Reading a minibinder interface, swap by swap

The site on the antitoxin SocA-like Panacea domain-containing protein from Bacteroidota poses a mixed chemical problem: acidic and basic side chains lie among aromatic and aliphatic ones, across both helices and loops. A binder has to meet them all with a single fold, here a minibinder of 72 residues.

Target sequence: MSYNVIQVANWLIEKANNTENGDFITNLKLQKLLYYLQGYYLAVFEKPLFDDEIEAWQYGPVVPNAYYEFNAFGKNALQPTSEGIAQFTNDEEELLNEVFEVYNDFSAVGLMHRTHNEPTWKNIPTAKGSIITKERMTKFFKTRVNWDE

Starting binder sequence: RNTELIADNENVREVRIGLLVPGADGPRWFTIKVPRNRDDNEELEEALQELFASGDAPDSELFREILRKFSQ

Backbone model:
Amino acid sequence: MSYNVIQVANWLIEKANNTENGDFITNLKLQKLLYYLQGYYLAVFEKPLFDDEIEAWQYGPVVPNAYYEFNAFGKNALQPTSEGIAQFTNDEEELLNEVFEVYNDFSAVGLMHRTHNEPTWKNIPTAKGSIITKERMTKFFKTRVNWDE
Amino acid sequence: RNTELIADNENVREVRIGLLVPGADGPRWFTIKVPRNRDDNEELEEALQELFASGDAPDSELFREILRKFSQ
């Protein structure tokens, strides 16, 4: 079963707000973190974390429903909505915690630049409705997951 | 369900993770390695955060001008 993307976003926001290094999460950074969570989840569990499509905007990957849900915060730190927080299994949470730990250390613009340099971005026009497919994401992120032999 | 931190420094984070994944008879282990390059361009960050919040088009000349102005 895939998760509600707003509940996944709320999970990220809660984690960021409780992180001791003090960095808050903005809507721009949220979109990048959602992209990385989806990518690694696709590679490891071979199914989507959320069904929502990810679009290629000039700012990097964006999940439009999440963008519009949180746009009222402007450029300010996000707070969770009343939709609730996703409840992952232990194995799912273990993966997603590590993805968060790795990528939350970058700024929103830092993550934007990283995505611009990744194969998932190549040759996709930046326009409303231009989709970074789950298939393309799976292909790339499987190269980032190095299974023991 | 085990996590082993291999490297965590200013240049890289590398983690080995053991998870129960579909189709496996027990935990499968894998490694994630990600370079850590921090972006410290605060002026660019502020400008793009504000532009993103404004609801600007997914591809605009203003974005490109800001990127040119504050990028090295």

All structures here are computed, and the binding outcomes are estimates that no experiment has checked. Each mutant carries swaps in the working design, the best binder so far, and replaces it only if predicted to do better.

1. Problem: What happens with glutamine in place of Ile32 and leucine in place of Glu45? Solution: The mutant is far less likely to bind, by the model, and is dropped. Ile32, on the third strand, rests against target Tyr40, while Glu45, in the first helix, hydrogen-bonds to the backbone of target Ala108 and Val109. Each swap reverses the polarity of a contact, a plausible cause, but the mutant cannot be placed reliably enough to check.

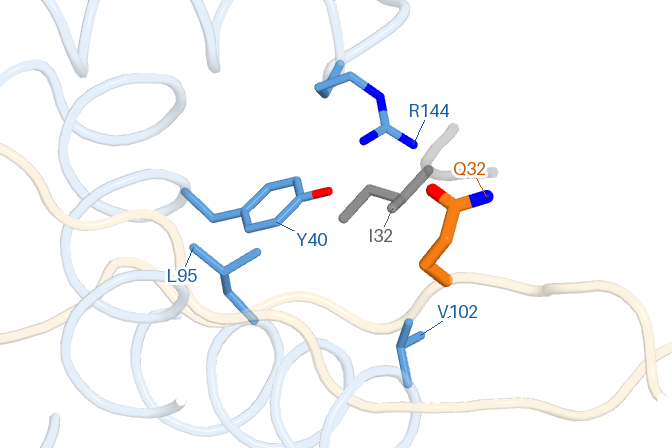
Glutamine (orange) in place of Ile32 (gray), overlaid on the earlier pose, with target Tyr40, Leu95, Val102 and Arg144 (blue). Throughout, dashed lines are the polar contacts of just the one model drawn; only those that persist from model to model count as bonds in the text.

2. Problem: How about tyrosine in place of Gln49 and lysine in place of Phe52, both in the first helix? Solution: The model makes binding far less likely. Gln49 hydrogen-bonds to target Thr26, and Phe52 sits in a target pocket that includes Leu28, Trp57, Tyr59, Val62 and Tyr67. No dependable complex emerges, though burying a charge in such a greasy pocket would probably be costly.

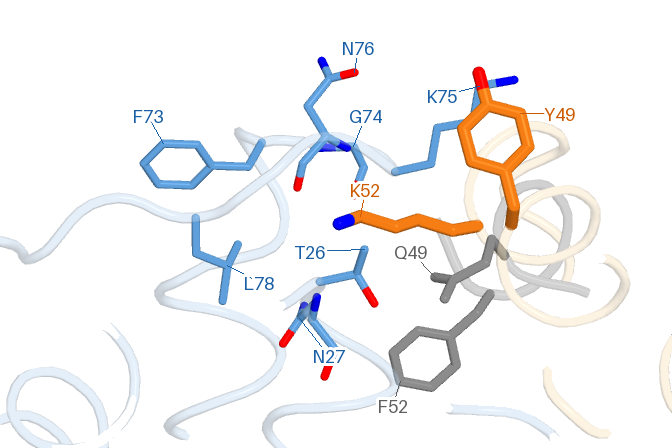
Lysine in place of Phe52 and tyrosine in place of Gln49, overlaid on the earlier pose, near target Thr26, Asn27 and Lys75.

3. Problem: What follows from methionine in place of Arg1 and isoleucine in place of Arg36? Solution: Binding is predicted to be less likely. Arg1 only grazes target Glu94, and methionine finds no lasting partner. Arg36, in a loop, forms a salt bridge with target Asp105, whereas isoleucine merely brushes target Phe106 and Arg114. The lost charge pair seems the likelier cause.

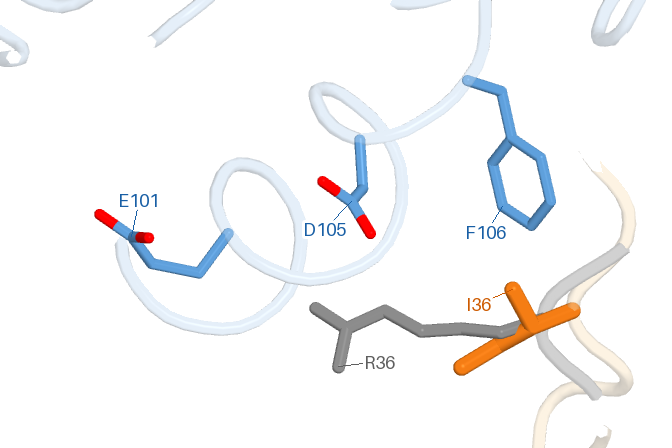
Isoleucine in place of Arg36, beside target Glu101, Asp105 and Phe106.

4. Problem: How does the binder fare with leucine in place of Thr31 and histidine in place of Arg38? Solution: It is less likely to bind, by the model. Strand position 31 keeps its main-chain hydrogen bond to target Asn146, which needs no particular side chain. Loop position 38 trades a salt bridge with target Asp105 for contact with target Phe106. That trade may hurt, but the leucine could also contribute.

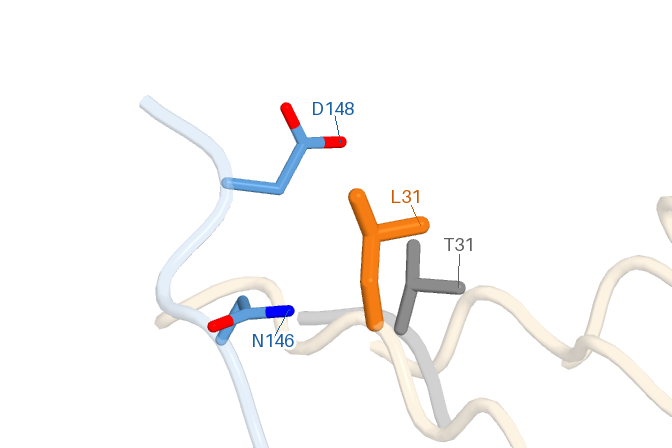
Leucine in place of Thr31, beside target Asn146 and Asp148.

5. Problem: What of threonine in place of Gln49 and leucine in place of Phe63? Solution: The model rates this mutant less likely to bind. The shorter threonine touches target Thr26 and Lys75 but loses the hydrogen bond to Thr26. In the second helix, leucine retains target Gln58 and Tyr59 yet misses Met112, which phenylalanine reaches. Binder Pro58 also loses its backbone bond to target Gln58, so shortening these side chains may loosen the neighborhood.

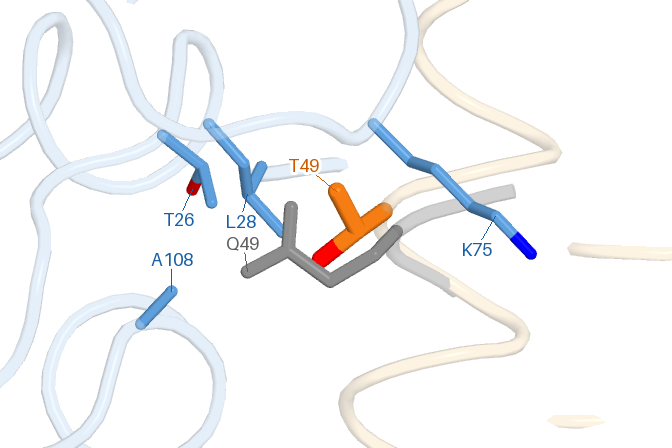
Threonine in place of Gln49, among target Thr26, Leu28, Lys75 and Ala108.

6. Problem: What comes of tyrosine in place of Asp59 and aspartate in place of Phe63? Solution: Binding becomes far less likely, by the model. In the working design, loop residue Asp59 lies against target Thr126, and Phe63 covers target Gln58, Tyr59 and Met112. The mutant has no trustworthy docked position, but a carboxylate would presumably be a poor substitute for a ring on that surface.

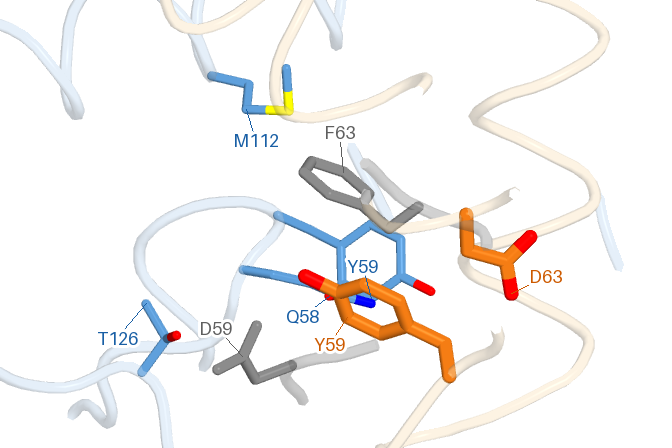
Tyrosine in place of Asp59 and aspartate in place of Phe63, overlaid on the earlier pose, with target Gln58, Tyr59, Met112 and Thr126.

7. Problem: What happens with valine in place of Thr3 and proline in place of Glu42? Solution: The mutant is far more likely to bind, by the model, and becomes the working design. Position 3, on the first strand, gives up a hydrogen bond to target Glu94 and stays against target Glu98, from which binder Val15 eases away. Neither residue at 42 holds the target. The contacts do not explain the gain; proline might steady the early part of the first helix.

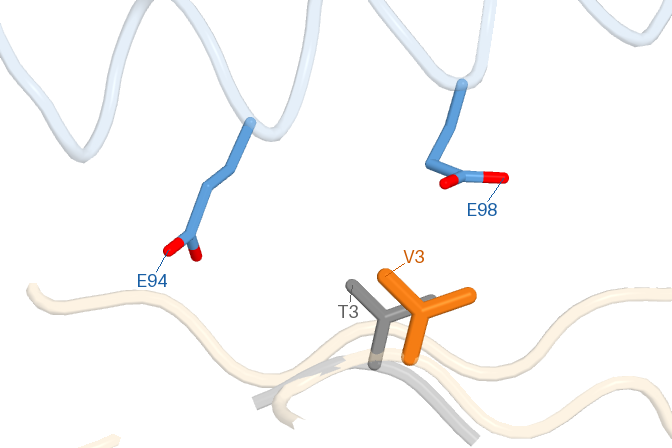
Valine in place of Thr3, beside target Glu94 and Glu98.

8. Problem: How about alanine in place of Val3 and glutamate in place of Asp56? Solution: The prediction is that binding is less likely. Alanine still meets target Glu98, and glutamate just reaches target Tyr59 from a previously unengaged loop position. Binder Arg13 even gains a salt bridge with target Asp105, so the contacts leave the decline unexplained.

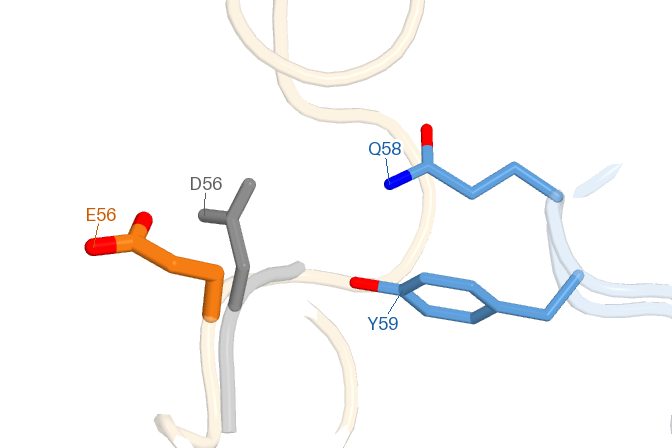
Glutamate in place of Asp56, near target Gln58 and Tyr59.

9. Problem: What follows from aspartate in place of Pro58 and alanine in place of Leu62? Solution: The model finds binding about as likely as before, and neither swap is kept. Proline's contact with target Trp57 and backbone bond to target Gln58 give way to a salt bridge with target Lys128. Binder Asp59 lets go of target Thr126, while binder Ala57 gains a backbone bond to target Tyr59. Position 62 stays off the interface, and the loop's gains and losses may cancel.

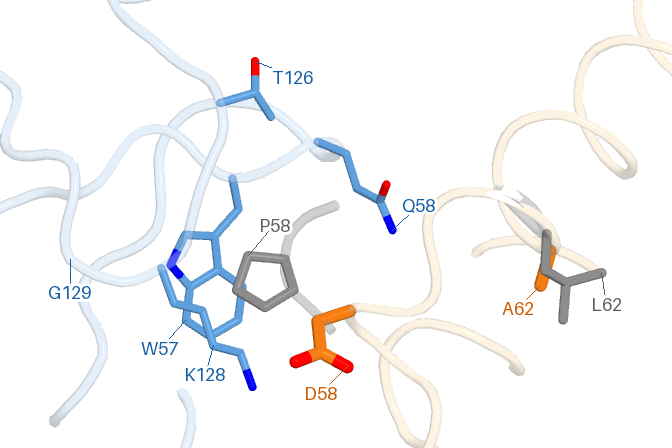
Aspartate in place of Pro58 and alanine in place of Leu62, with target Trp57, Gln58, Thr126 and Lys128.

10. Problem: What of lysine in place of Arg38 and glutamate in place of Gln49? Solution: This mutant is less likely to bind, by the model. Arg38 has no lasting target partner in the current working design, nor does lysine. Glutamate preserves glutamine's contacts with target Thr26 and Leu28. Binder Asp59 loses a hydrogen bond to target Thr126, but nothing at the swapped positions clearly accounts for the result.

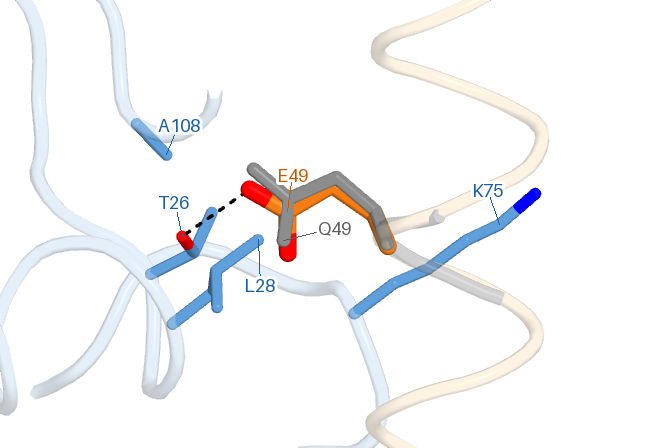
Glutamate in place of Gln49, among target Thr26, Leu28, Lys75 and Ala108.

11. Problem: How does the binder fare with serine in place of Arg1 and threonine in place of Val15? Solution: By the model it is more likely to bind, and both swaps join the working design. On the second strand, valine only skims target Glu98 and Val102; threonine, similar in shape but bearing a hydroxyl, settles against Glu98 and hydrogen-bonds to it as binder Val3 withdraws. Serine makes a faint new contact with target Glu94. The hydrogen bond is an appealing explanation, although neither swap is tested alone.

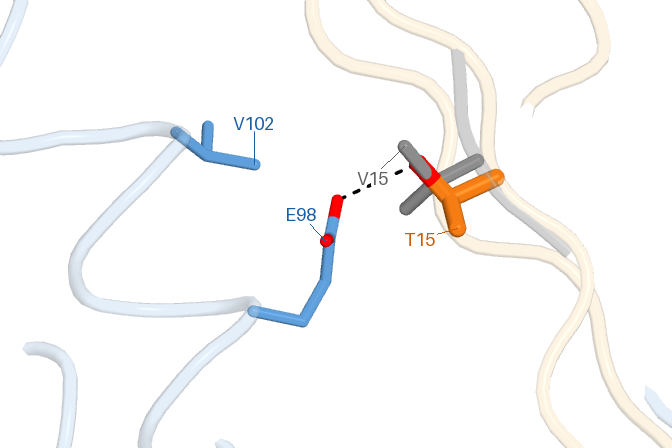
Threonine in place of Val15, beside target Glu98 and Val102.

12. Problem: What comes of leucine in place of Ile17 and glutamate in place of Gln49? Solution: The predicted likelihood of binding hardly moves, so the working design stands. Leucine lies against target Glu98 as isoleucine does, and glutamate again keeps the hydrogen bond to target Thr26. Glutamate may be tolerable here, or added contacts, such as binder Leu19 with target Leu95, may offset its cost.

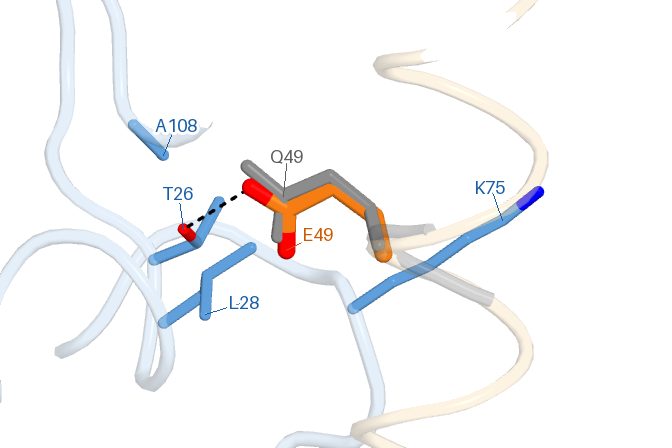
Glutamate in place of Gln49, with target Thr26, Leu28, Lys75 and Ala108.

13. Problem: What happens with glycine in place of Asn2 and aspartate in place of Pro35? Solution: The mutant is about equally likely to bind, by the model, and is set aside. Position 35 bonds to target Arg114 through its backbone, which either residue can supply. Glycine turns a glancing contact with target Glu94 into a backbone hydrogen bond, while binder Gly55 loses one to target Tyr67, perhaps an even exchange.

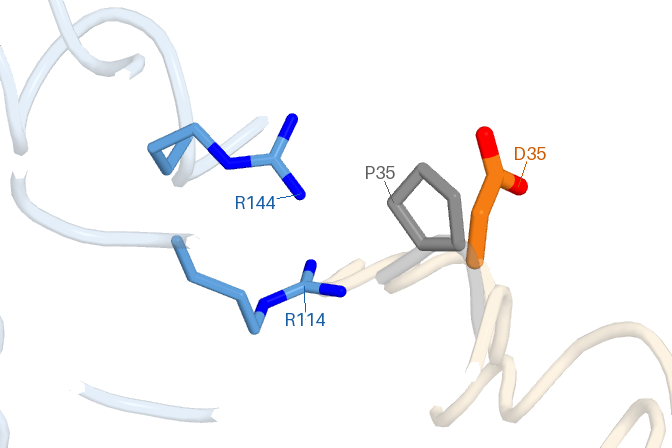
Aspartate in place of Pro35, with target Arg114 and Arg144.

14. Problem: How about threonine in place of Phe52 and methionine in place of Phe63? Solution: The model judges binding far less likely. Threonine keeps the backbone bond to target Tyr67 but, of the whole pocket, presses only on target Tyr59. Methionine misses target Met112, and binder Leu48 and Leu51 lose contacts too. A largely emptied pocket is probably the main cost, though the swaps come together.

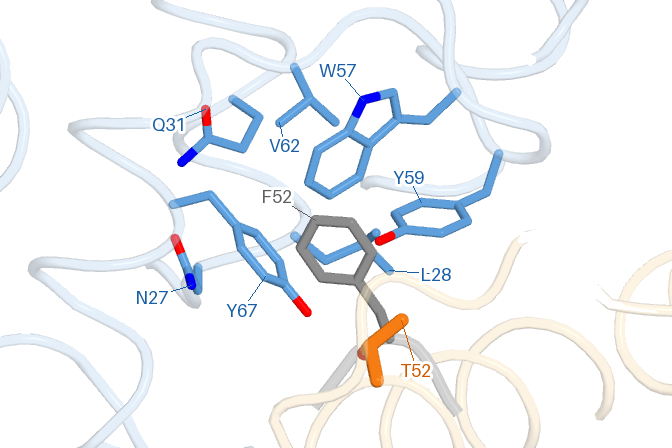
Threonine in place of Phe52, among target Leu28, Trp57, Tyr59, Val62 and Tyr67.

15. Problem: What follows from lysine in place of Leu44 and isoleucine in place of Glu45? Solution: This pair leaves the binder far less likely to bind, by the model. Both original helix residues lean on target Val109, and Glu45 hydrogen-bonds to its backbone and to target Ser107. Lysine only grazes target His113, while isoleucine scarcely reaches Val109 and has no polar group for those bonds. Losing both greasy cover and polar anchoring plausibly explains the drop.

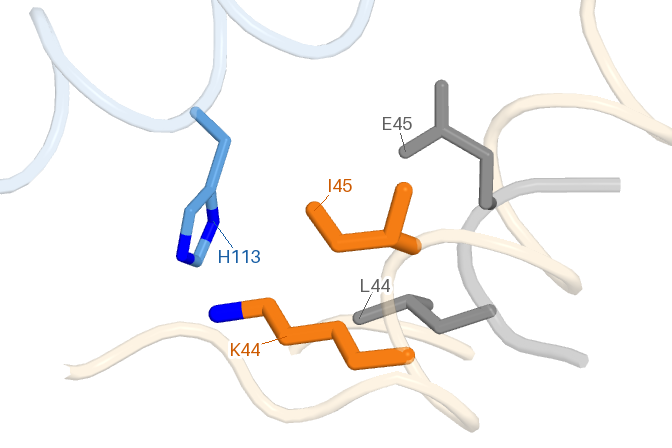
Isoleucine in place of Glu45 and lysine in place of Leu44, with the old binder overlaid on the new pose, near target His113.

16. Problem: What of histidine in place of Arg36 and threonine in place of Phe52? Solution: Binding is computed to be far less likely. Histidine forfeits the salt bridge with target Asp105 and only brushes target Phe106, while threonine again leaves most of the pocket vacant. Every mutant lacking Phe52 fares very poorly, whatever its partner swap, which suggests that the ring matters.

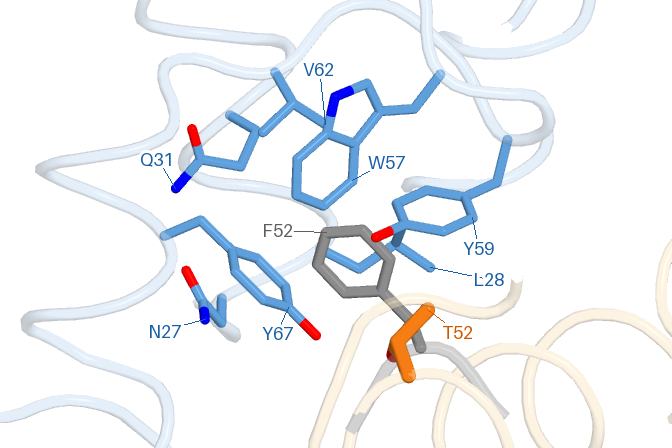
Threonine in place of Phe52, with target Asn27, Leu28, Gln31, Trp57, Tyr59 and Tyr67.

17. Problem: What comes of alanine in place of Glu46 and proline in place of Asp59? Solution: The mutant is less likely to bind, by the model. Alanine removes a salt bridge from the first helix to target Lys75. Asp59 hydrogen-bonds to target Thr126 and, through its backbone, to target Gln58; proline, with neither carboxylate nor amide hydrogen, only skims Gln58. Binder Pro58 also slips from target Trp57 and Gln58. Either the lost charge pair or the disturbed loop could be responsible.

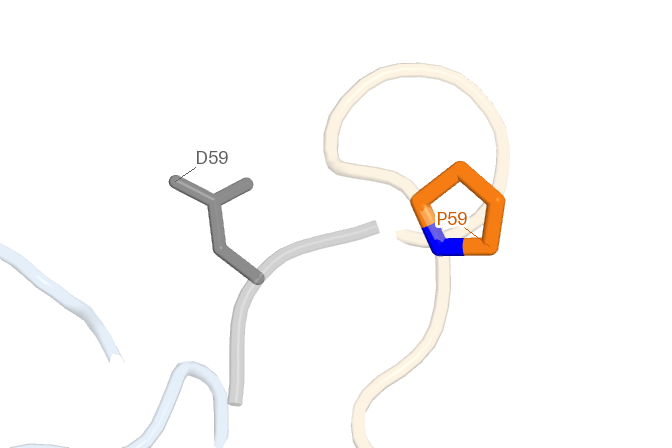
Proline in place of Asp59, with the old binder overlaid on the new pose and no target residue close enough to draw.

The best design overall is mutant 11, which is far more likely to bind than the start, by the model. It carries serine in place of Arg1, valine in place of Thr3, threonine in place of Val15 and proline in place of Glu42.

Final binder sequence: SNVELIADNENVRETRIGLLVPGADGPRWFTIKVPRNRDDNPELEEALQELFASGDAPDSELFREILRKFSQ

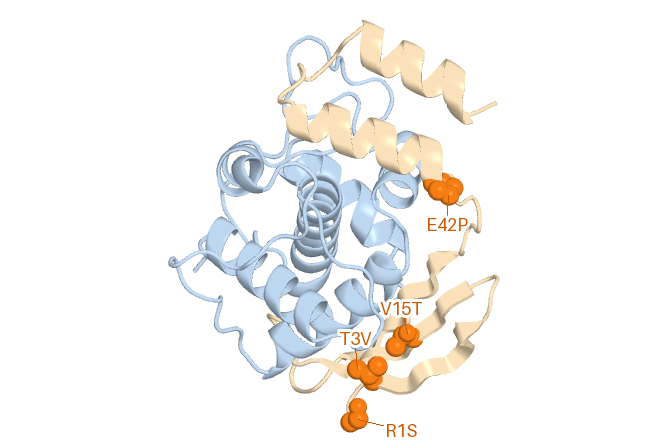
The final complex, with the target pale blue, the binder pale orange and side chains that differ from the start as orange spheres.

The predictions favor a binder with aromatic rings at 52, in the pocket around target Trp57, Tyr59 and Tyr67, and at 63, reaching target Met112. They favor leucine at 44 and glutamate at 45 against target Val109, arginine at 36 opposite target Asp105, and a polar side chain at 49 long enough to bond with target Thr26. A hydroxyl at 15 for target Glu98, acids at 46 and 59, and a nonpolar residue at 32 also appear useful, the last on a strand that grips target Arg144, Asn146 and Asp148 through its backbone. Binder Val3 and Pro42 are worth keeping together, though their benefit is unexplained. Since all swaps come in pairs, these preferences are inferences. What the predictions discourage most is shrinking or charging the aromatic anchors, and reversing polar and greasy character around target Val109.